# Minibinder variants against a SUKH-3 domain containing protein

Target, a SUKH-3 domain containing protein: MTRAQELLLRAGWRSDRHVDVERMVAELDVAGYSVSLAAREFLEVFSGLVITDEEGRRALHIDGHQAARHADPDWCEAYAEGIGRAITPVGEYSHMTLVIDETGAFWGGFDAEYGLMGENIVDVIRALLIEPDSRPLDRVVPD

Starting binder: MREEVIRLIEKDLKGPYDQEIAFEIYKKAKEIGDPELSSIAAEAAFASSRKQLEELLERAKRLNR

Computed backbone of the complex, before any changes:
């Protein structure tokens, strides 16, 4: 087991975990977000987890209800256009909105700067909470 | 063991996400002595997308027999 997988277990992930997502999907829809099948399937397993680093100082919040309230739909629309993929906000880390695209990859950033955070949630956890790298996010430059 | 991991990932891909299959893969990962195959199984148990499972399936198939 990697350190990132252990943080998921500590946060309460279990192989039999299932979250009823119908209300959060409705909230996302009412807020103006597209909810892809990848986003729905991800939220069914991971929504409600707060993954905390080993020191207990920083946390990745995965929460479809919180994302529906806190994310900015206009920002997300511009972000989706910039990366050329449909996205759904699914969480946050240190004021950064975490979004999932239709392939299951995760992105994040501030304002006009975009970055691939990882191809799966364990890689996102590793990048944010295990091995934080001070180098800038890889950017998708709008044309 | 490789064939069994492949079969479980294929089963998980055929239907809706099935947490019972993920649990079986998780248990298998703890029994496997080969580090690379064990890592593939653990990653499959924690998978967050079908694309991730498909990539892990191909990695398992590329391991020699």
């Amino acid at each position: 087991m990697t350190r990132a997988q252990e943080l998921l277990l500590r946060a309460g992930w279990r192989s039999d975990r299932h979250v009823d997502v119908e209300r959060m999907v409705a909230e996302l829809d009412v807020a103006g977000y597209s909810v892809s099948l990848a986003a729905r399937e991800f939220l069914e397993v991971f929504s409600g987890l707060v993954i905390t680093d080993e020191e207990g100082r920083r946390a990745l919040h995965i929460d479809g209800h919180q994302a529906a309230r806190h994310a900015d739909p206009d920002w997300c629309e511009a972000y989706a256009e910039g990366i050329g993929r449909a996205i759904t906000p699914v969480g946050e880390y240190s004021h950064m909105t975490l979004v999932i695209d239709e392939t299951g990859a995760f992105w994040g950033g501030f304002d006009a700067e975009y970055g691939l955070m990882g191809e799966n949630i364990v890689d996102v956890i590793r990048a944010l909470l295990i091995e934080p790298d001070s180098r800038p996010l890889d950017r998708v430059v709008p044309d | 063991m490789r064939e069994e991991v492949i079969r479980l990932i294929e089963k998980d891909l055929k239907g809706p996400y099935d947490q019972e299959i993920a649990f079986e893969i998780y248990k298998k990962a703890k029994e496997i002595g080969d580090p690379e195959l064990s890592s593939i199984a653990a990653e499959a148990a924690f998978a967050s997308s079908r694309k991730q499972l498909e990539e892990l399936l191909e990695r398992a198939k590329r391991l020699n027999r």

All structures and binding effects here are computed, not measured, and may be mistaken.

## Histidine in place of Ser48, alanine in place of Arg50

Binder Ser48 nestles against target Phe42, Phe46 and Ile121, hydrogen-bonding to the Ile121 backbone. Binder Arg50 forms a salt bridge with target Glu41. Predicted binding under these mutations is impaired, and no reliable pose emerges. Crowding, the lost charge pair or both could be responsible.

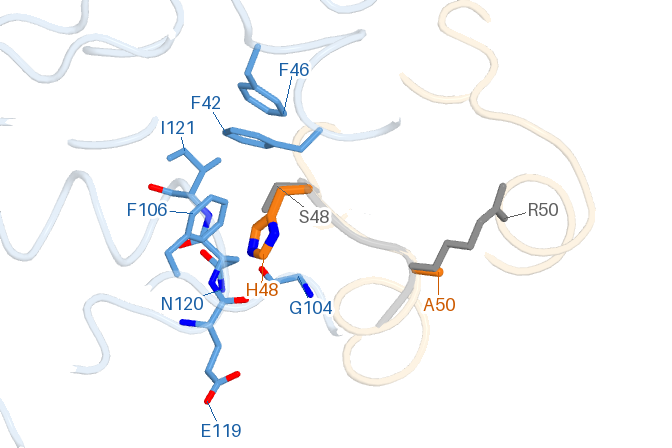
The His48/Ala50 variant overlaid on the earlier pose, with old side chains gray, new ones orange, and target residues including Phe42, Phe46 and Ile121 blue. Throughout, dashed lines are the polar contacts of just the one model drawn; the text goes by what most predictions agree on, which may be fewer bonds.

## Glycine in place of Ala42

Ala42, in binder helix 3, grazes target Met1 and Gln5. With glycine, the binder is predicted to underperform the starting design. Its placement is uncertain, perhaps because glycine destabilizes the helix.

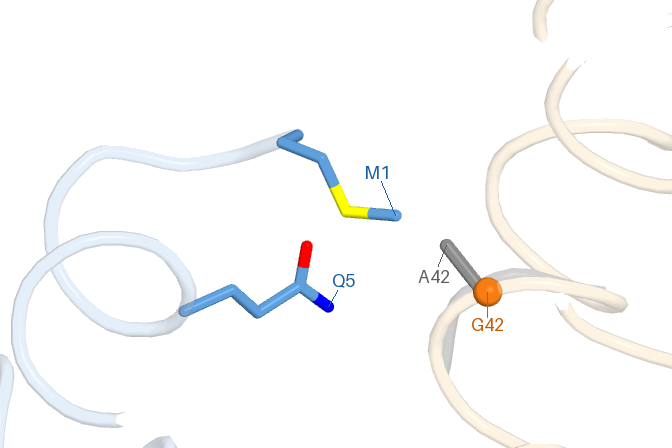
Gly42 overlaid on the earlier pose, near target Met1 and Gln5.

## Methionine in place of Arg59

Arg59, in binder helix 4, makes no lasting target contact. With methionine, computed binding goes up sharply, and this becomes the best design so far. Met59 makes no lasting contact either, so the contacts do not explain the gain.

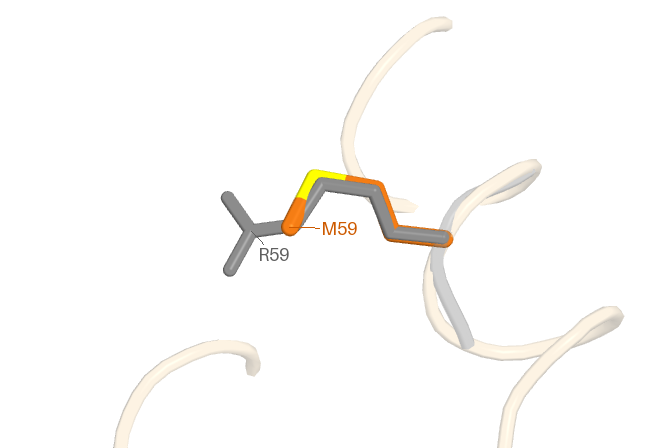
Methionine in place of Arg59, with no target residue close enough to draw.

## Proline in place of Ser48

From a binder loop, Ser48 touches target Phe42 and Phe46 and bonds to the Ile121 backbone. With proline, the modelled hold loosens greatly, leaving no dependable pose. Proline lacks both the hydroxyl and the backbone NH, so it probably forfeits that bond.

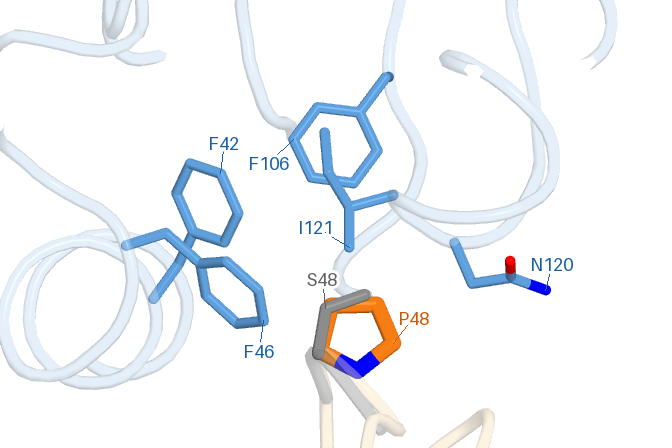
Pro48 overlaid on the earlier pose, near target Phe42, Phe46 and Ile121.

## Tryptophan in place of Tyr17, glutamine in place of Arg65

Binder loop residue Tyr17 rests on target Val45, while the binder's terminal Arg65 has no regular partner. Following these mutations, predicted binding is enhanced, and both are kept. Trp17 reaches target Glu41 and Val45, and Gln65 stays free. Binder Gln19 gains contact and a backbone hydrogen bond with target Arg14, and binder Tyr26 meets target Leu9. The larger ring plausibly helps, though neither mutation is tested alone.

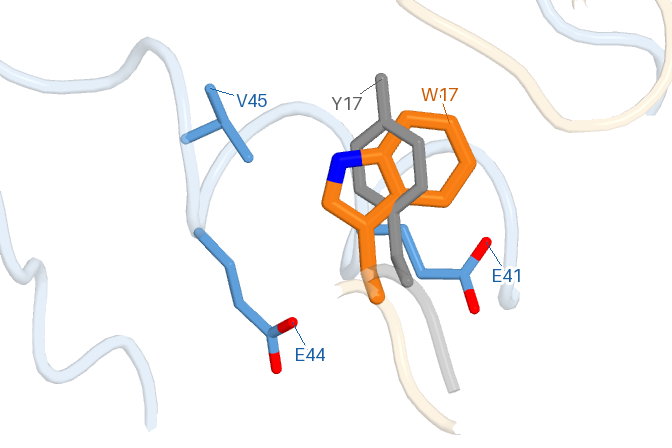
Tryptophan in place of Tyr17, near target Glu41, Glu44 and Val45.

## Tyrosines in place of Phe46 and Ser48

Binder Phe46 sits among target Met1, Gln5, Leu8, Leu9 and Trp13. Binder Ser48 meets target Phe42, Phe46, Phe106 and Ile121. Consider this pair, which is expected to worsen binding severely. The binder docks differently, with Tyr46 brushing target His95 and Tyr48 against target His70. The original site apparently cannot accommodate both tyrosines.

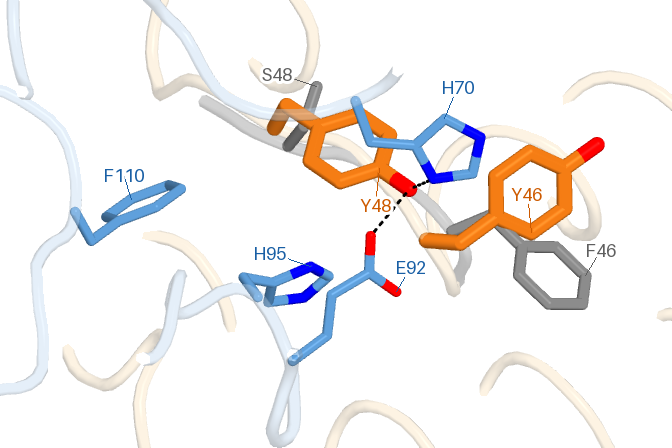
Tyr46 and Tyr48 near target His70 and His95, with the old binder overlaid on the new pose.

## Leucine in place of Trp17, valine in place of Gln19

Binder Trp17 touches target Glu41 and Val45. Gln19, in binder helix 2, lies along target Trp13, Arg14 and Ser15. Predicted binding under these mutations is heavily impaired, without a clear pose. Losing either the broad ring or glutamine's hydrogen bond could contribute.

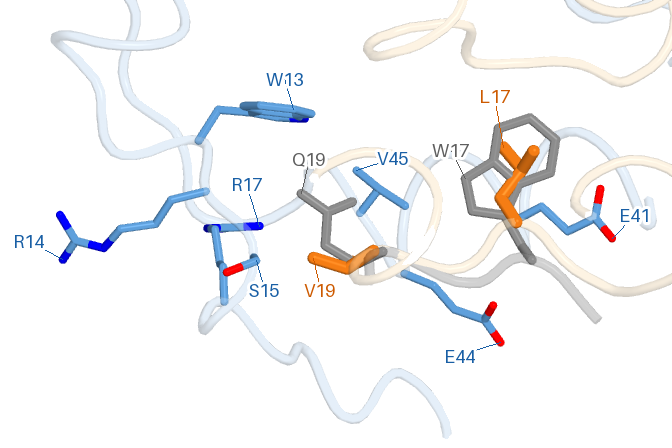
Leu17 and Val19 overlaid on the earlier pose, near target Arg14, Ser15 and Val45.

## Valine in place of Gln19, phenylalanine in place of Ser48

Binder Gln19 and Ser48 hydrogen-bond to the target backbone at Arg14 and Ile121, respectively. With both replaced, the binder is predicted to fall far short of the best design so far. No pose is convincing, possibly because neither new side chain can hydrogen-bond.

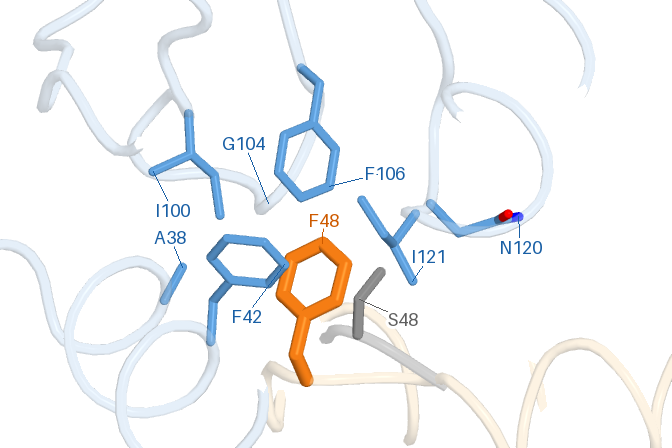
Phenylalanine in place of Ser48, near target Phe42, Phe106 and Ile121.

## Isoleucine in place of Gln19

Binder Gln19 follows the target loop from Trp13 to Ser15. With isoleucine, computed binding goes down steeply and the pose is unresolved. This single mutation suggests that the loop's backbone needs a polar partner.

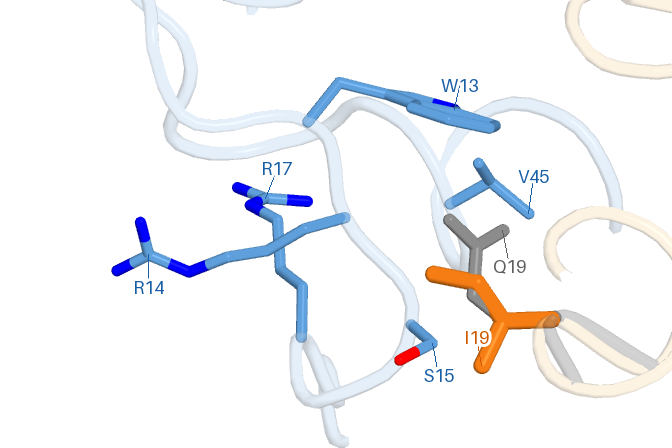
Ile19 overlaid on the earlier pose, near target Trp13, Arg14 and Ser15.

## Leucine in place of Phe23, alanine in place of Arg50

Phe23, in binder helix 2, covers target Trp13, Arg14 and Ser15, while binder Arg50 pairs with target Glu41. With these mutations, the modelled hold loosens markedly, and placement is uncertain. The lost ring and the lost salt bridge may both matter.

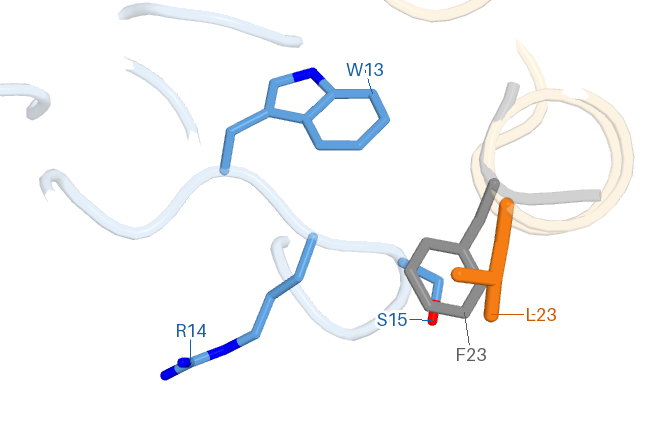
Leu23 overlaid on the earlier pose, near target Trp13, Arg14 and Ser15.

## Tyrosine in place of Phe46

Phe46, in binder helix 3, occupies the largely nonpolar patch around target Leu8, Leu9 and Trp13. Following this mutation, predicted binding is greatly reduced, with no trustworthy pose. The added hydroxyl probably lacks room or is costly to bury.

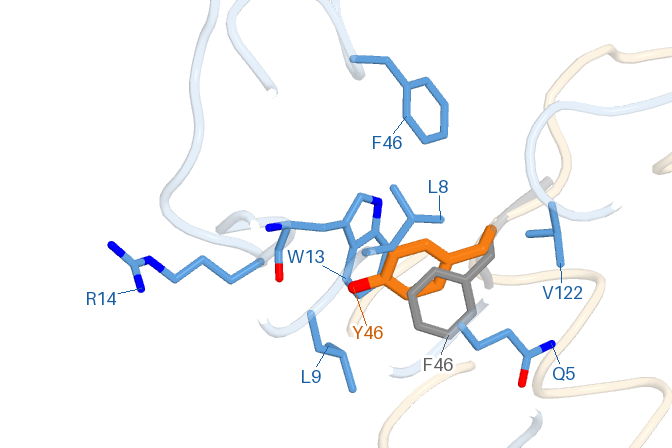
Tyr46 overlaid on the earlier pose, near target Leu8, Leu9 and Trp13.

## Glutamate in place of Gln52

Gln52, in binder helix 4, leans on target Asn120. Consider glutamate here, which is expected to worsen binding substantially. No firm pose results. The shape hardly changes, so repulsion from nearby target Glu119 is a plausible cause.

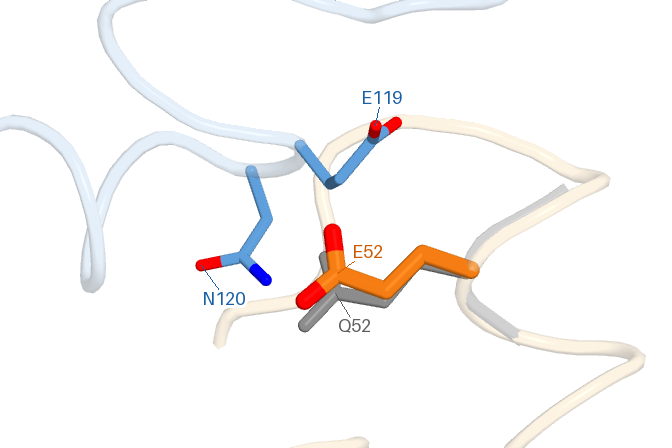
Glu52 overlaid on the earlier pose, near target Glu119 and Asn120.

## Histidine in place of Phe46, asparagine in place of Arg50

Binder Phe46 contacts the target's first helix and Trp13, and binder Arg50 bridges to target Glu41. Modelled binding under these mutations is severely impaired, and docking is unsettled. A more polar ring and a missing charge are both likely liabilities.

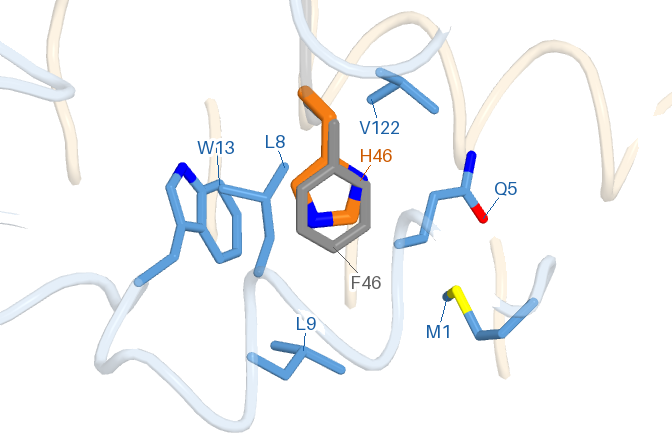
His46 overlaid on the earlier pose, near target Leu8, Leu9 and Trp13.

## Leucine in place of Ala42, asparagine in place of Lys51

Binder Ala42 touches target Met1, and binder Lys51 skims target Thr103 and Glu119. With these mutations, the binder is predicted to outbind the best design so far, and both carry forward. Leu42 keeps the Met1 contact, which binder Tyr26 loses, and Asn51 hydrogen-bonds to the target's Thr103 backbone. The added nonpolar surface, the new bond or both may account for the gain.

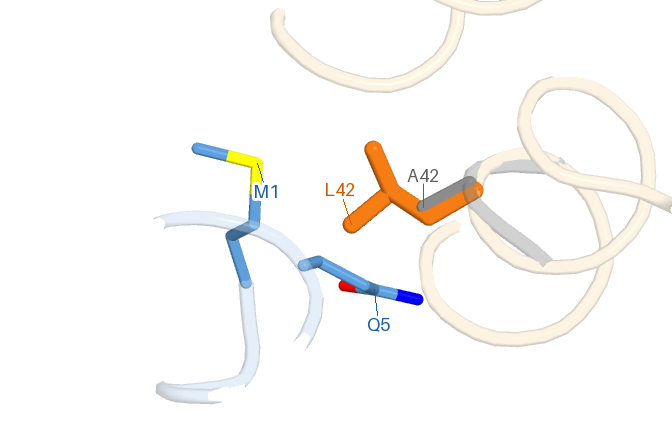
Leucine in place of Ala42, near target Met1 and Gln5.

## Isoleucine in place of Leu42, glutamate in place of Arg50

Binder Leu42 rests on target Met1, and binder Arg50 pairs with target Glu41. With both replaced, computed binding goes down sharply, without a credible pose. Charge repulsion is a likely cause, though isoleucine's branching near the backbone may also suit the helix poorly.

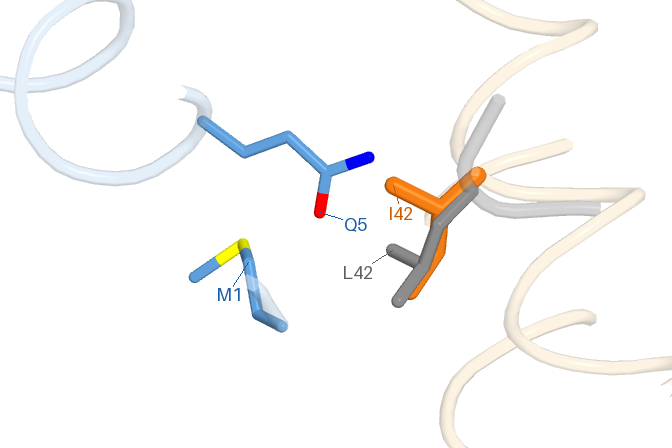
Ile42 overlaid on the earlier pose, near target Met1 and Gln5.

## Leucine in place of Ala45

Ala45, in binder helix 3, just reaches target Trp13. With leucine, the predicted hold loosens considerably. Leu45 presses on Trp13, and binder Gln19 and Leu42 pick up target Val45 and Gln5, respectively. However, Gln19 loses its contact and hydrogen bond with target Arg14, and binder Phe23 leaves target Trp13. The extra bulk seems to displace more valuable interactions.

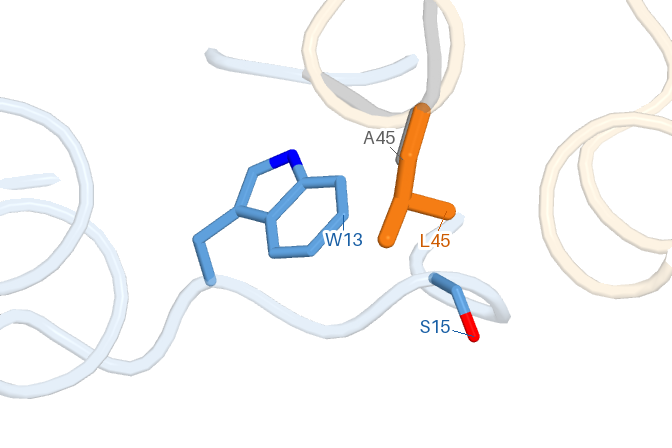
Leucine in place of Ala45, near target Trp13 and Ser15.

## Aspartate in place of Arg50

Arg50, in binder helix 4, lies against target Glu41 in a salt bridge. Following this mutation, modelled binding is much reduced and no pose stands out. Aspartate presumably trades attraction for repulsion.

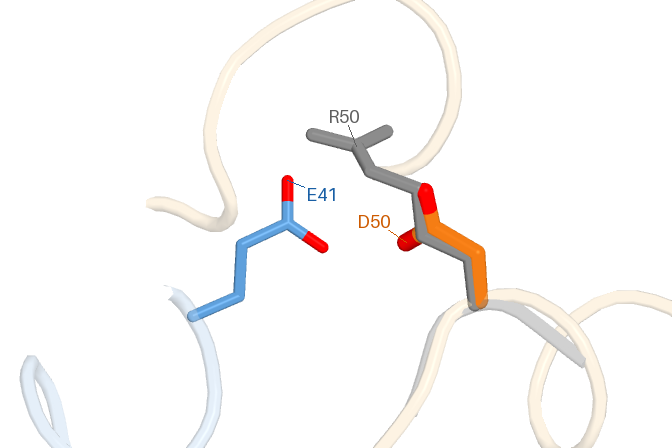
Asp50 overlaid on the earlier pose, near target Glu41.

## Tyrosine in place of Trp17, leucine in place of Ala47

Binder Trp17 sits on target Val45, and binder loop residue Ala47 grazes target Phe46. Consider these mutations, which are expected to worsen binding greatly. The pose is indeterminate. Earlier designs dock with Tyr17, so crowding by Leu47 is a suspect, though it is not tested alone.

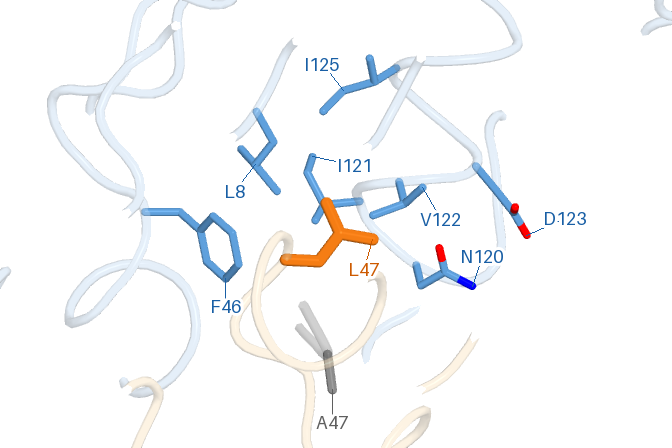
Leu47 overlaid on the earlier pose, near target Phe46, Ile121 and Val122.

## The best design and what the target favors

The best design overall carries Trp17, Leu42, Asn51, Met59 and Gln65. It has a confidently modelled interface and is predicted to bind far better than the start.

Final binder: MREEVIRLIEKDLKGPWDQEIAFEIYKKAKEIGDPELSSIALEAAFASSRNQLEELLEMAKRLNQ

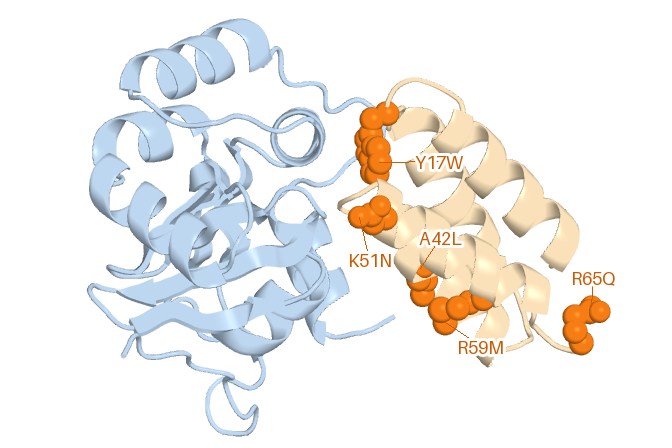
The final complex, with the target pale blue, the binder pale orange and side chains that differ from the start as orange spheres.

The predictions favor phenylalanine at binder position 46, against target Leu8, Leu9 and Trp13, where even an added hydroxyl is costly. The best design extends this packing with aromatic rings at binder positions 17, 23 and 26 and leucine at 42, although their individual contributions are not isolated.

Among polar contacts, the predictions favor a small serine at binder position 48 and glutamine at 19, bonded to the target backbone at Ile121 and Arg14. They also favor binder Arg50 opposite target Glu41 and neutral binder Gln52 beside target Asn120. Binder Asn51 adds a backbone bond but is tested only together with Leu42, while binder Met59 helps without any lasting contact.

The modelled results argue against proline or large rings at binder position 48, branched nonpolar residues at 19, acids at 50 or 52, glycine at 42, and added bulk at 45 and possibly 47.